The target is a glyoxalase-like domain protein from Streptomyces.

Target sequence: MTILKTYARLWADDLDRALPLLEQLTGEQPHLRVTFHAVGLGAIGDFLVIAGPAEERAKYSHASATVVVDDLDALQATLESADATINTPATDGPTGRFLYARHADGAGVEYVEWNAELVRRLIHA

Starting antibody Fv, numbered sequentially along each chain: VH: QVQLQESGPGLVKPSQTLSLTCSFSGFSLTIRNEAVGWIRQPSGKGLEWLAYIFHDGDGDYNPSLKSRLTISKDTSKNQVSLKITSVTAADTAVYFCARRDLLILDYWGQGTLVTVSS VL: DIQMTQSTSSLSASVGDRVTITCRASQRIRNYLAWYQQKPGKAVKLLIYYASYLQSGVPSRFSGSGSGTDYTLTISSLQQEDFATYFCQQSFSGPWTFGQGTKLEIK

The predicted pose of the binder on its target:
Amino acid sequence: MTILKTYARLWADDLDRALPLLEQLTGEQPHLRVTFHAVGLGAIGDFLVIAGPAEERAKYSHASATVVVDDLDALQATLESADATINTPATDGPTGRFLYARHADGAGVEYVEWNAELVRRLIHA
Amino acid sequence: QVQLQESGPGLVKPSQTLSLTCSFSGFSLTIRNEAVGWIRQPSGKGLEWLAYIFHDGDGDYNPSLKSRLTISKDTSKNQVSLKITSVTAADTAVYFCARRDLLILDYWGQGTLVTVSS
Amino acid sequence: DIQMTQSTSSLSASVGDRVTITCRASQRIRNYLAWYQQKPGKAVKLLIYYASYLQSGVPSRFSGSGSGTDYTLTISSLQQEDFATYFCQQSFSGPWTFGQGTKLEIK
């Protein structure tokens, strides 16, 4: 099991308003932009912007990071052996399977296993 | 508004090279998750993915056809081209270009018929 | 390669009917499944992506469902403009493959 990418989560009302500063700071363009339920997701550098109405994006505010892994099942086993709680079980999403966990120390993290073609295109490019 | 339009020769003789061009507007093929690809459909048959090309020029080819296919782009003209070498009657089809966004083909052209006369 | 099978090649229905079109993958595809509408001489139209997400501009009478290997496109109240051929397509693993299509014809 390998961690492929770690994103710091950021919250915004509007993705188009939030991305220009991050483009300036990172010197990059977004490498991922999708809609998921009622929020927009924008990945740029090591940031993941979650944008939308406050009530909708608040559903995701319990996690501070999104971590892309190559084997979500192996990751879950490791988390459980370290007394983490799986708050959201492995669920299918538009880029791959994801879960939410709370570590024994209280840290909230989204772990995601992306489709292999997306890993190749978006991370290893 | 995203739009794609195919152009091609209409008729090609066996053993020649088939060249197709996709002209697009409403996007510039500048984001890593974007690509333009080609799909074909023989008369009365299913769809077959051929190739697509990403913003950085990386091409991805259907393995069964890879030795005969070349995909390229000209970003200054918003165009993507496909060449198929050594054509036979089996290459007679309607050829579509489409935009790939992540793992979907969200916008397609109207298609262009290419007939290989044998 | 992942084979996509649409067991029904042709389906007759009337305006106002609820129509269900099915698609089966030869292995689990984790909802990496899209539905397309094709009319002769027209651009192919994406209807549903990721098994159940409605593409922008597609009427709400279209819906997708399913998981694992079995997926369904539903038209809740068929309209005149819905007579077309419908394809499923997997994007779980390359090469991306399509079902052979289901032609929806007026009864």

All structures and binding effects described here were computed, not measured.

The first design combined H:N33P/L:N31F/L:G94E and came out behind the start in the prediction. (H: and L: mark the binder's heavy and light chains; unprefixed residues are the target's.) H:N33 had grazed H31, L32, R33 and L122, while L:N31 had brushed D92 and L:G94 had brushed E117. The mutant could not be placed reliably, but proline removes a backbone hydrogen-bond donor, and the new glutamate may have repelled E117.

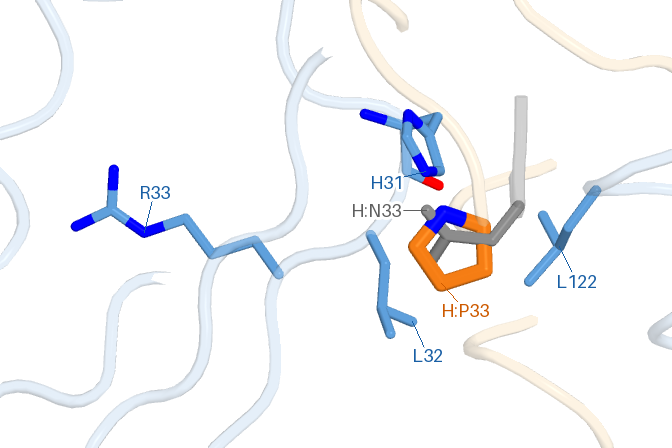
H:N33P beside H31, L32, R33 and L122, with the old side chain gray, the new one orange and target residues blue. In every panel, a dashed line is a polar contact in that particular model; only those that persist from model to model count as bonds in the text.

H:N33H/H:F54Q/H:D56Y was computed to be unfavorable against the start, still the running best. H:F54 had rested against R121 while H:D56 formed a salt bridge with it. No trustworthy complex emerged, though replacing both an aromatic and an acidic partner of this arginine was a plausible cost.

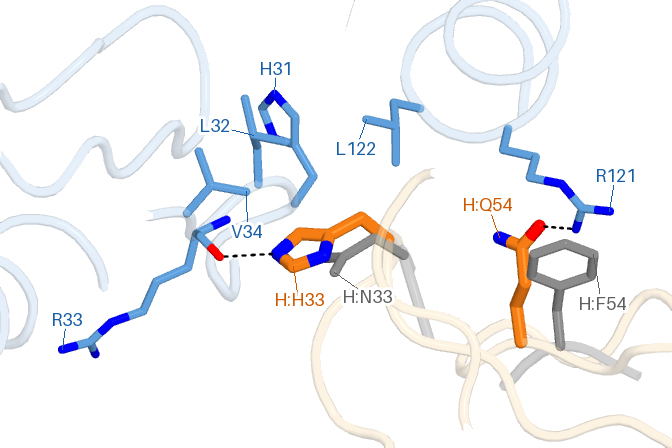
H:N33H/H:F54Q with target residues H31 to V34, R121 and L122.

For L:R30Y/L:S91L/L:G94N, the predicted effect was negative. L:R30 had paired with E113 despite lying against the similarly charged R97, and the other two positions had only skimmed N115 and E117. Tyrosine could not preserve that salt bridge, but with the binding geometry uncertain, the cause stayed open.

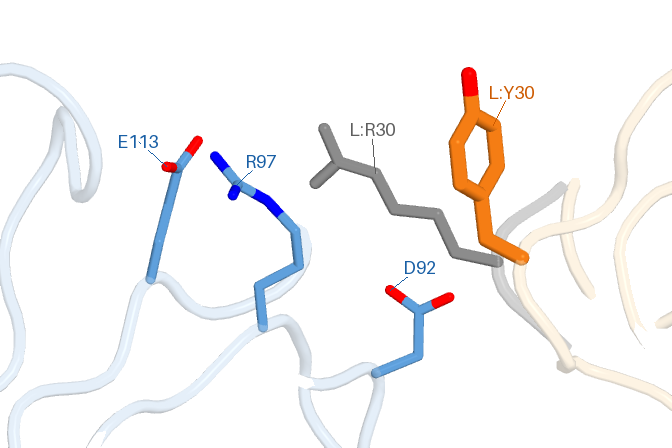
L:R30Y near target residues D92, R97 and E113.

The single mutation H:L102I came out about level in the prediction and was not kept. This CDR-H3 leucine had nestled among the hydrophobic L32, V34 and L118. Isoleucine offers similar size and chemistry, which may explain the tolerance, although its own contacts could not be established.

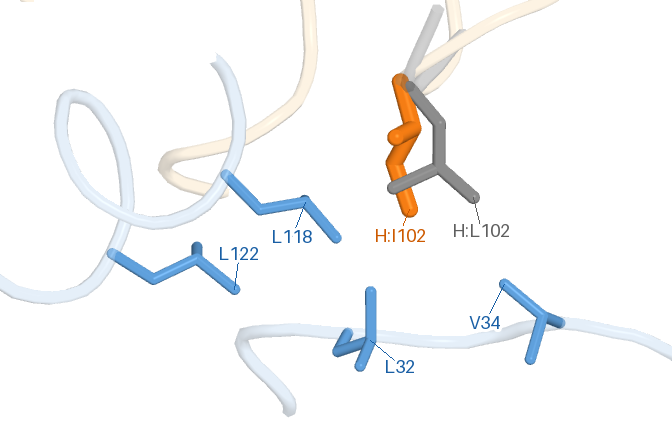
H:L102I among target residues L32, V34, L118 and L122.

H:L102F/H:L103Q/L:Y50K was inferior by the score. H:L102 had occupied the hydrophobic patch, H:L103 had leaned on N115 and L118, and L:Y50 had covered D92 to P94 while hydrogen-bonding to the G93 backbone. The new arrangement was unresolved. Extra bulk at the first position or greater polarity at the others could have disrupted the fit.

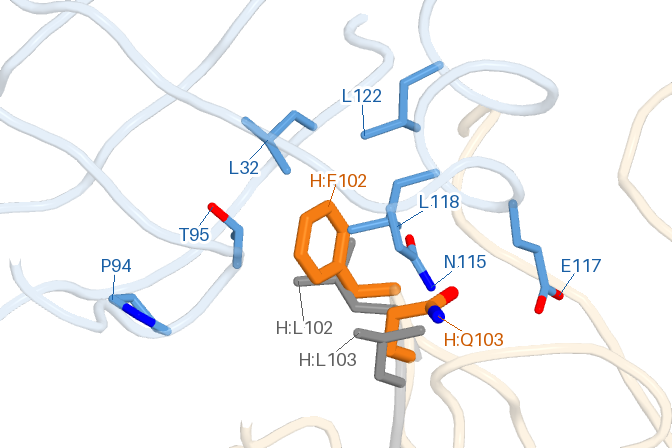
H:L102F/H:L103Q with target residues including L32, P94, N115 and L118.

L:S91T was computed to be roughly neutral, so the start remained the running best. The serine had made glancing contact with N115, and the threonine hydrogen-bonded to it through its own backbone. That bond did not involve the added methyl group and brought no evident gain.

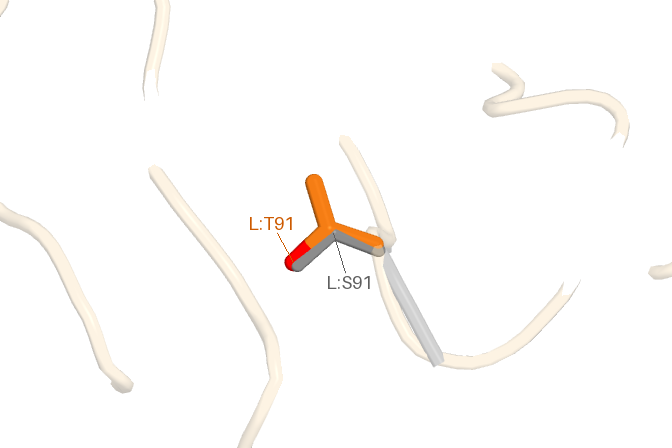
L:S91T, with no target residue close enough to be drawn.

With H:F54W/H:L103F/L:F92Y, predicted affinity was essentially unchanged, and the mutations were dropped. Tryptophan kept the contact with R121, H:F103 exchanged N115 and L118 for P94, and L:Y92 lost the backbone hydrogen bond to N115. Elsewhere, L:Y49 bonded to the T35 backbone and L:Y53 engaged H37, so gains and losses may have cancelled.

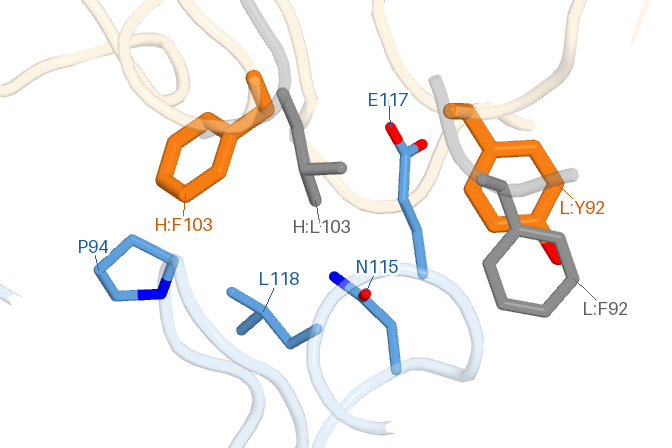
H:L103F/L:F92Y near target residues P94, N115, E117 and L118.

H:N33S/H:F54Y/H:D101N came out far ahead in the prediction and became the running best. H:S33 settled against L32 and formed a backbone-to-backbone hydrogen bond with H31. H:N101 bonded to the R33 backbone, where aspartate had found no steady partner, and H:Y54 stayed against R121. H:I31 also gained contact with L32 and L:Y53 with H37, while H:L103 left N115. A smaller serine may have let CDR-H1 approach the target strand, and asparagine can donate a hydrogen bond where charged aspartate cannot. This design alone could not apportion the credit.

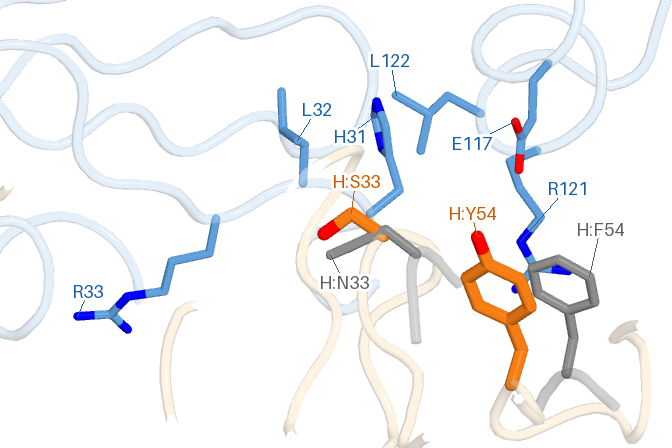
H:N33S/H:F54Y with target residues H31 to R33, E117, R121 and L122.

Made on this new background, H:Y54I/L:Y32F/L:Y53H was expected to reduce affinity sharply. H:Y54 had flanked R121, L:Y32 had hydrogen-bonded to N115, and L:Y53 had lain against F36, H37 and P94. Without a dependable model of the mutant, the lost ring, the missing hydroxyl and the smaller histidine all remained possible causes.

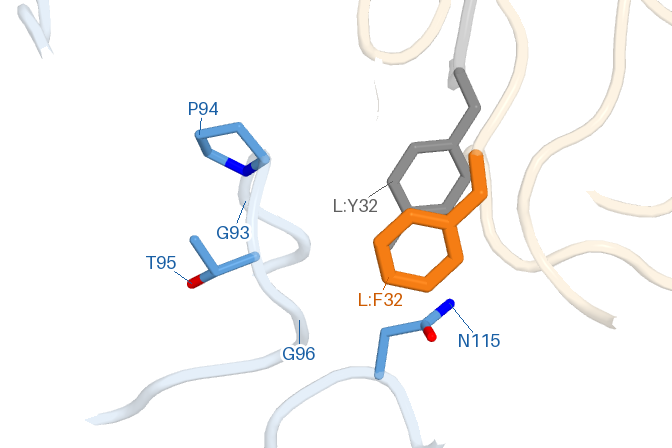
L:Y32F beside target residues G93 to G96 and N115.

H:N101G alone had a negative predicted effect. The hydrogen bond to the R33 backbone disappeared, as did the contacts of H:S33 with L32, H:L103 with L118 and L:Y53 with P94, although L:R30 reached R97. The asparagine therefore seemed to steady the wider interface, a role flexible glycine could not fill.

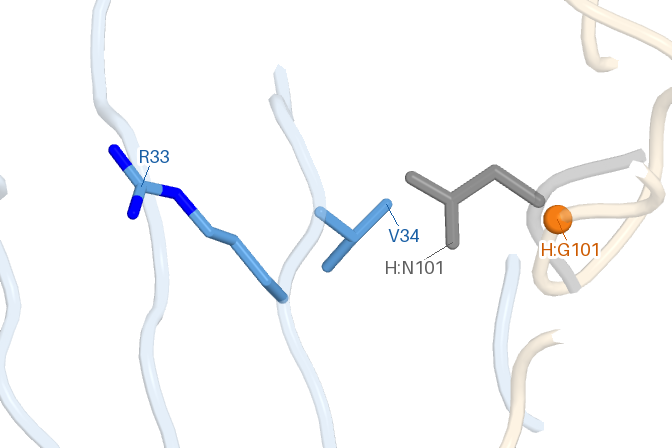
H:N101G next to target residues R33 and V34.

The design carrying H:I31Y/H:Y54Q/L:Y50K fell behind the running best in the prediction. H:Y31 kept P30 and R33 but gave up H31 and L32. H:Q54 hydrogen-bonded to R121, and L:K50 traded G93 and P94 for a salt bridge with D92 and a bond to the G96 backbone. Meanwhile, the salt bridges from H:D56 to R121, H:D58 to R120 and L:R30 to D92 broke, and like charges drew together: H:D60 with E117, and H:R100 with R121. The new polar contacts apparently did not repay these losses.

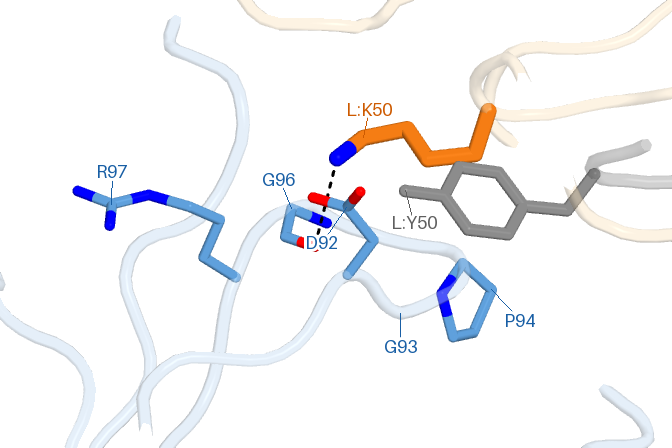
L:Y50K with target residues D92, G93, P94, G96 and R97.

H:Y54F/H:N101D/L:S93T, which restored two starting residues, was computed to be unfavorable. H:F54 still met R121, and neither L:S93 nor L:T93 had a lasting target contact. H:D101 lacked the bond to R33, H:I31 and H:S33 lost their fit against L32, H:D58 parted from R120, and H:D60 neared E117. The pattern again suggested a role for H:N101, without isolating it.

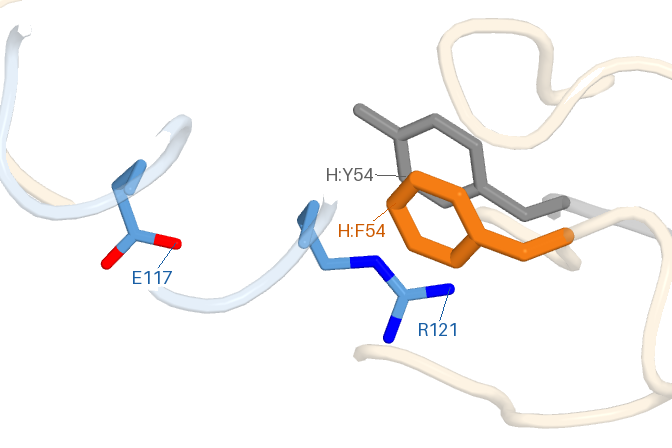
H:Y54F near target residues E117 and R121.

H:S33E/H:N101D/L:Y32K was far inferior by the score. The replaced residues had hydrogen-bonded to H31, R33 and N115, respectively, and no convincing binding mode was found for the mutant. Charged groups are costly to strip of water, which may have made them poor substitutes at these close polar contacts.

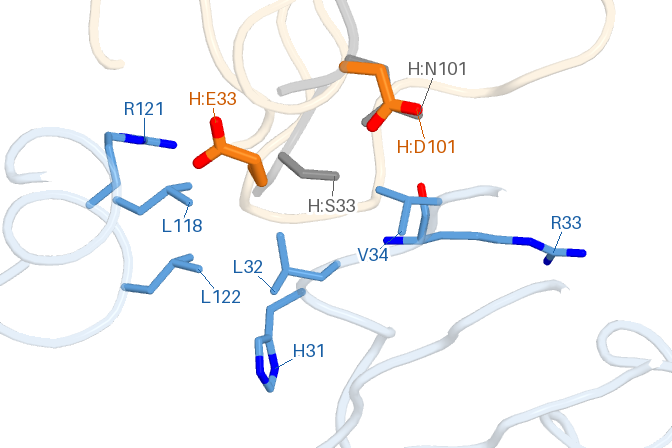
H:S33E/H:N101D with target residues H31 to V34, L118, R121 and L122.

On its own, H:L103F was expected to enhance affinity, and it joined the running best. Leucine had touched L118, whereas phenylalanine lay against P94. Aromatic rings often stack well on proline, a likely reason for the gain. The same mutation had appeared in a neutral design earlier, where its companions or the different background may have masked its value.

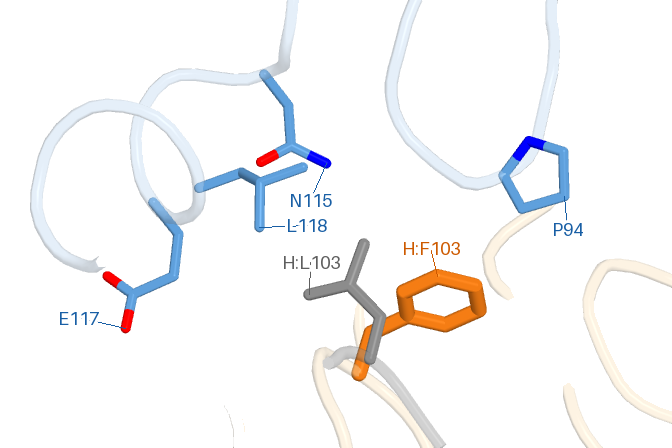
H:L103F among target residues P94, N115, E117 and L118.

Adding H:T30I/H:E34Q/H:G57D had a positive predicted effect, and all three were kept. H:I30 turned a faint contact with Q29 into a close one, H:Q34 bonded to the backbone of R33, which glutamate had only grazed, and H:D57, like the glycine, had no steady target partner. H:S33 gained a further bond to the H31 backbone, H:N101 reached V34 and H:L102 reached F36. An amide may again have suited this strand better than an acid, though no mutation was tested separately.

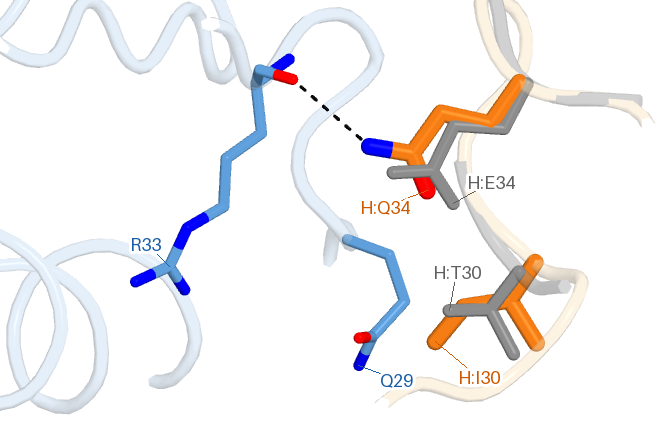
H:T30I/H:E34Q beside target residues Q29 and R33.

That design was the overall best, far ahead of the start in the prediction, and carried H:T30I/H:N33S/H:E34Q/H:F54Y/H:G57D/H:D101N/H:L103F.

Final sequence: VH: QVQLQESGPGLVKPSQTLSLTCSFSGFSLIIRSQAVGWIRQPSGKGLEWLAYIYHDDDGDYNPSLKSRLTISKDTSKNQVSLKITSVTAADTAVYFCARRNLFILDYWGQGTLVTVSS VL: DIQMTQSTSSLSASVGDRVTITCRASQRIRNYLAWYQQKPGKAVKLLIYYASYLQSGVPSRFSGSGSGTDYTLTISSLQQEDFATYFCQQSFSGPWTFGQGTKLEIK

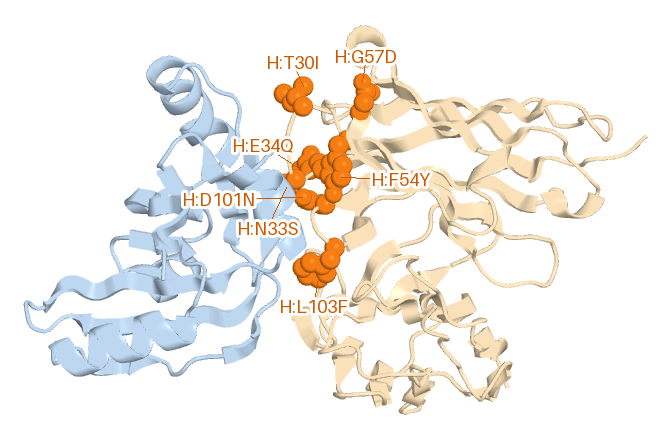
The final complex, with the target pale blue, the binder pale orange and side chains that differ from the start as orange spheres.

Overall, the predictions favored a binder that met the target's H31 to V34 strand with neutral hydrogen-bonding residues: a small H:S33 and the amides H:Q34 and H:N101, with the most direct evidence for H:N101. Around these they favored nonpolar side chains, with H:I30 on Q29, H:I31 along the strand, an aliphatic H:L102 among L32, V34, F36 and L118, and an aromatic H:F103 against F36 and P94.

At the target helix, the preferred design kept an aromatic H:Y54 on R121 and matched the charges, using H:D56 for R121, H:D58 for both R120 and R121, and H:R100 for E117. In the light chain, L:R30 paired with D92, while the tyrosines L:Y32, L:Y49, L:Y50 and L:Y53 supplied rings and hydrogen bonds around T35 to H37, G93, P94 and N115.

The predictions argued against glycine in place of H:N101. Less certainly, because these mutations came in groups, they also disfavored acids in place of H:S33 or H:N101, a nonaromatic replacement for H:Y54, loss of the H:D56 charge, and substitutions at L:Y32, L:Y50 or L:Y53.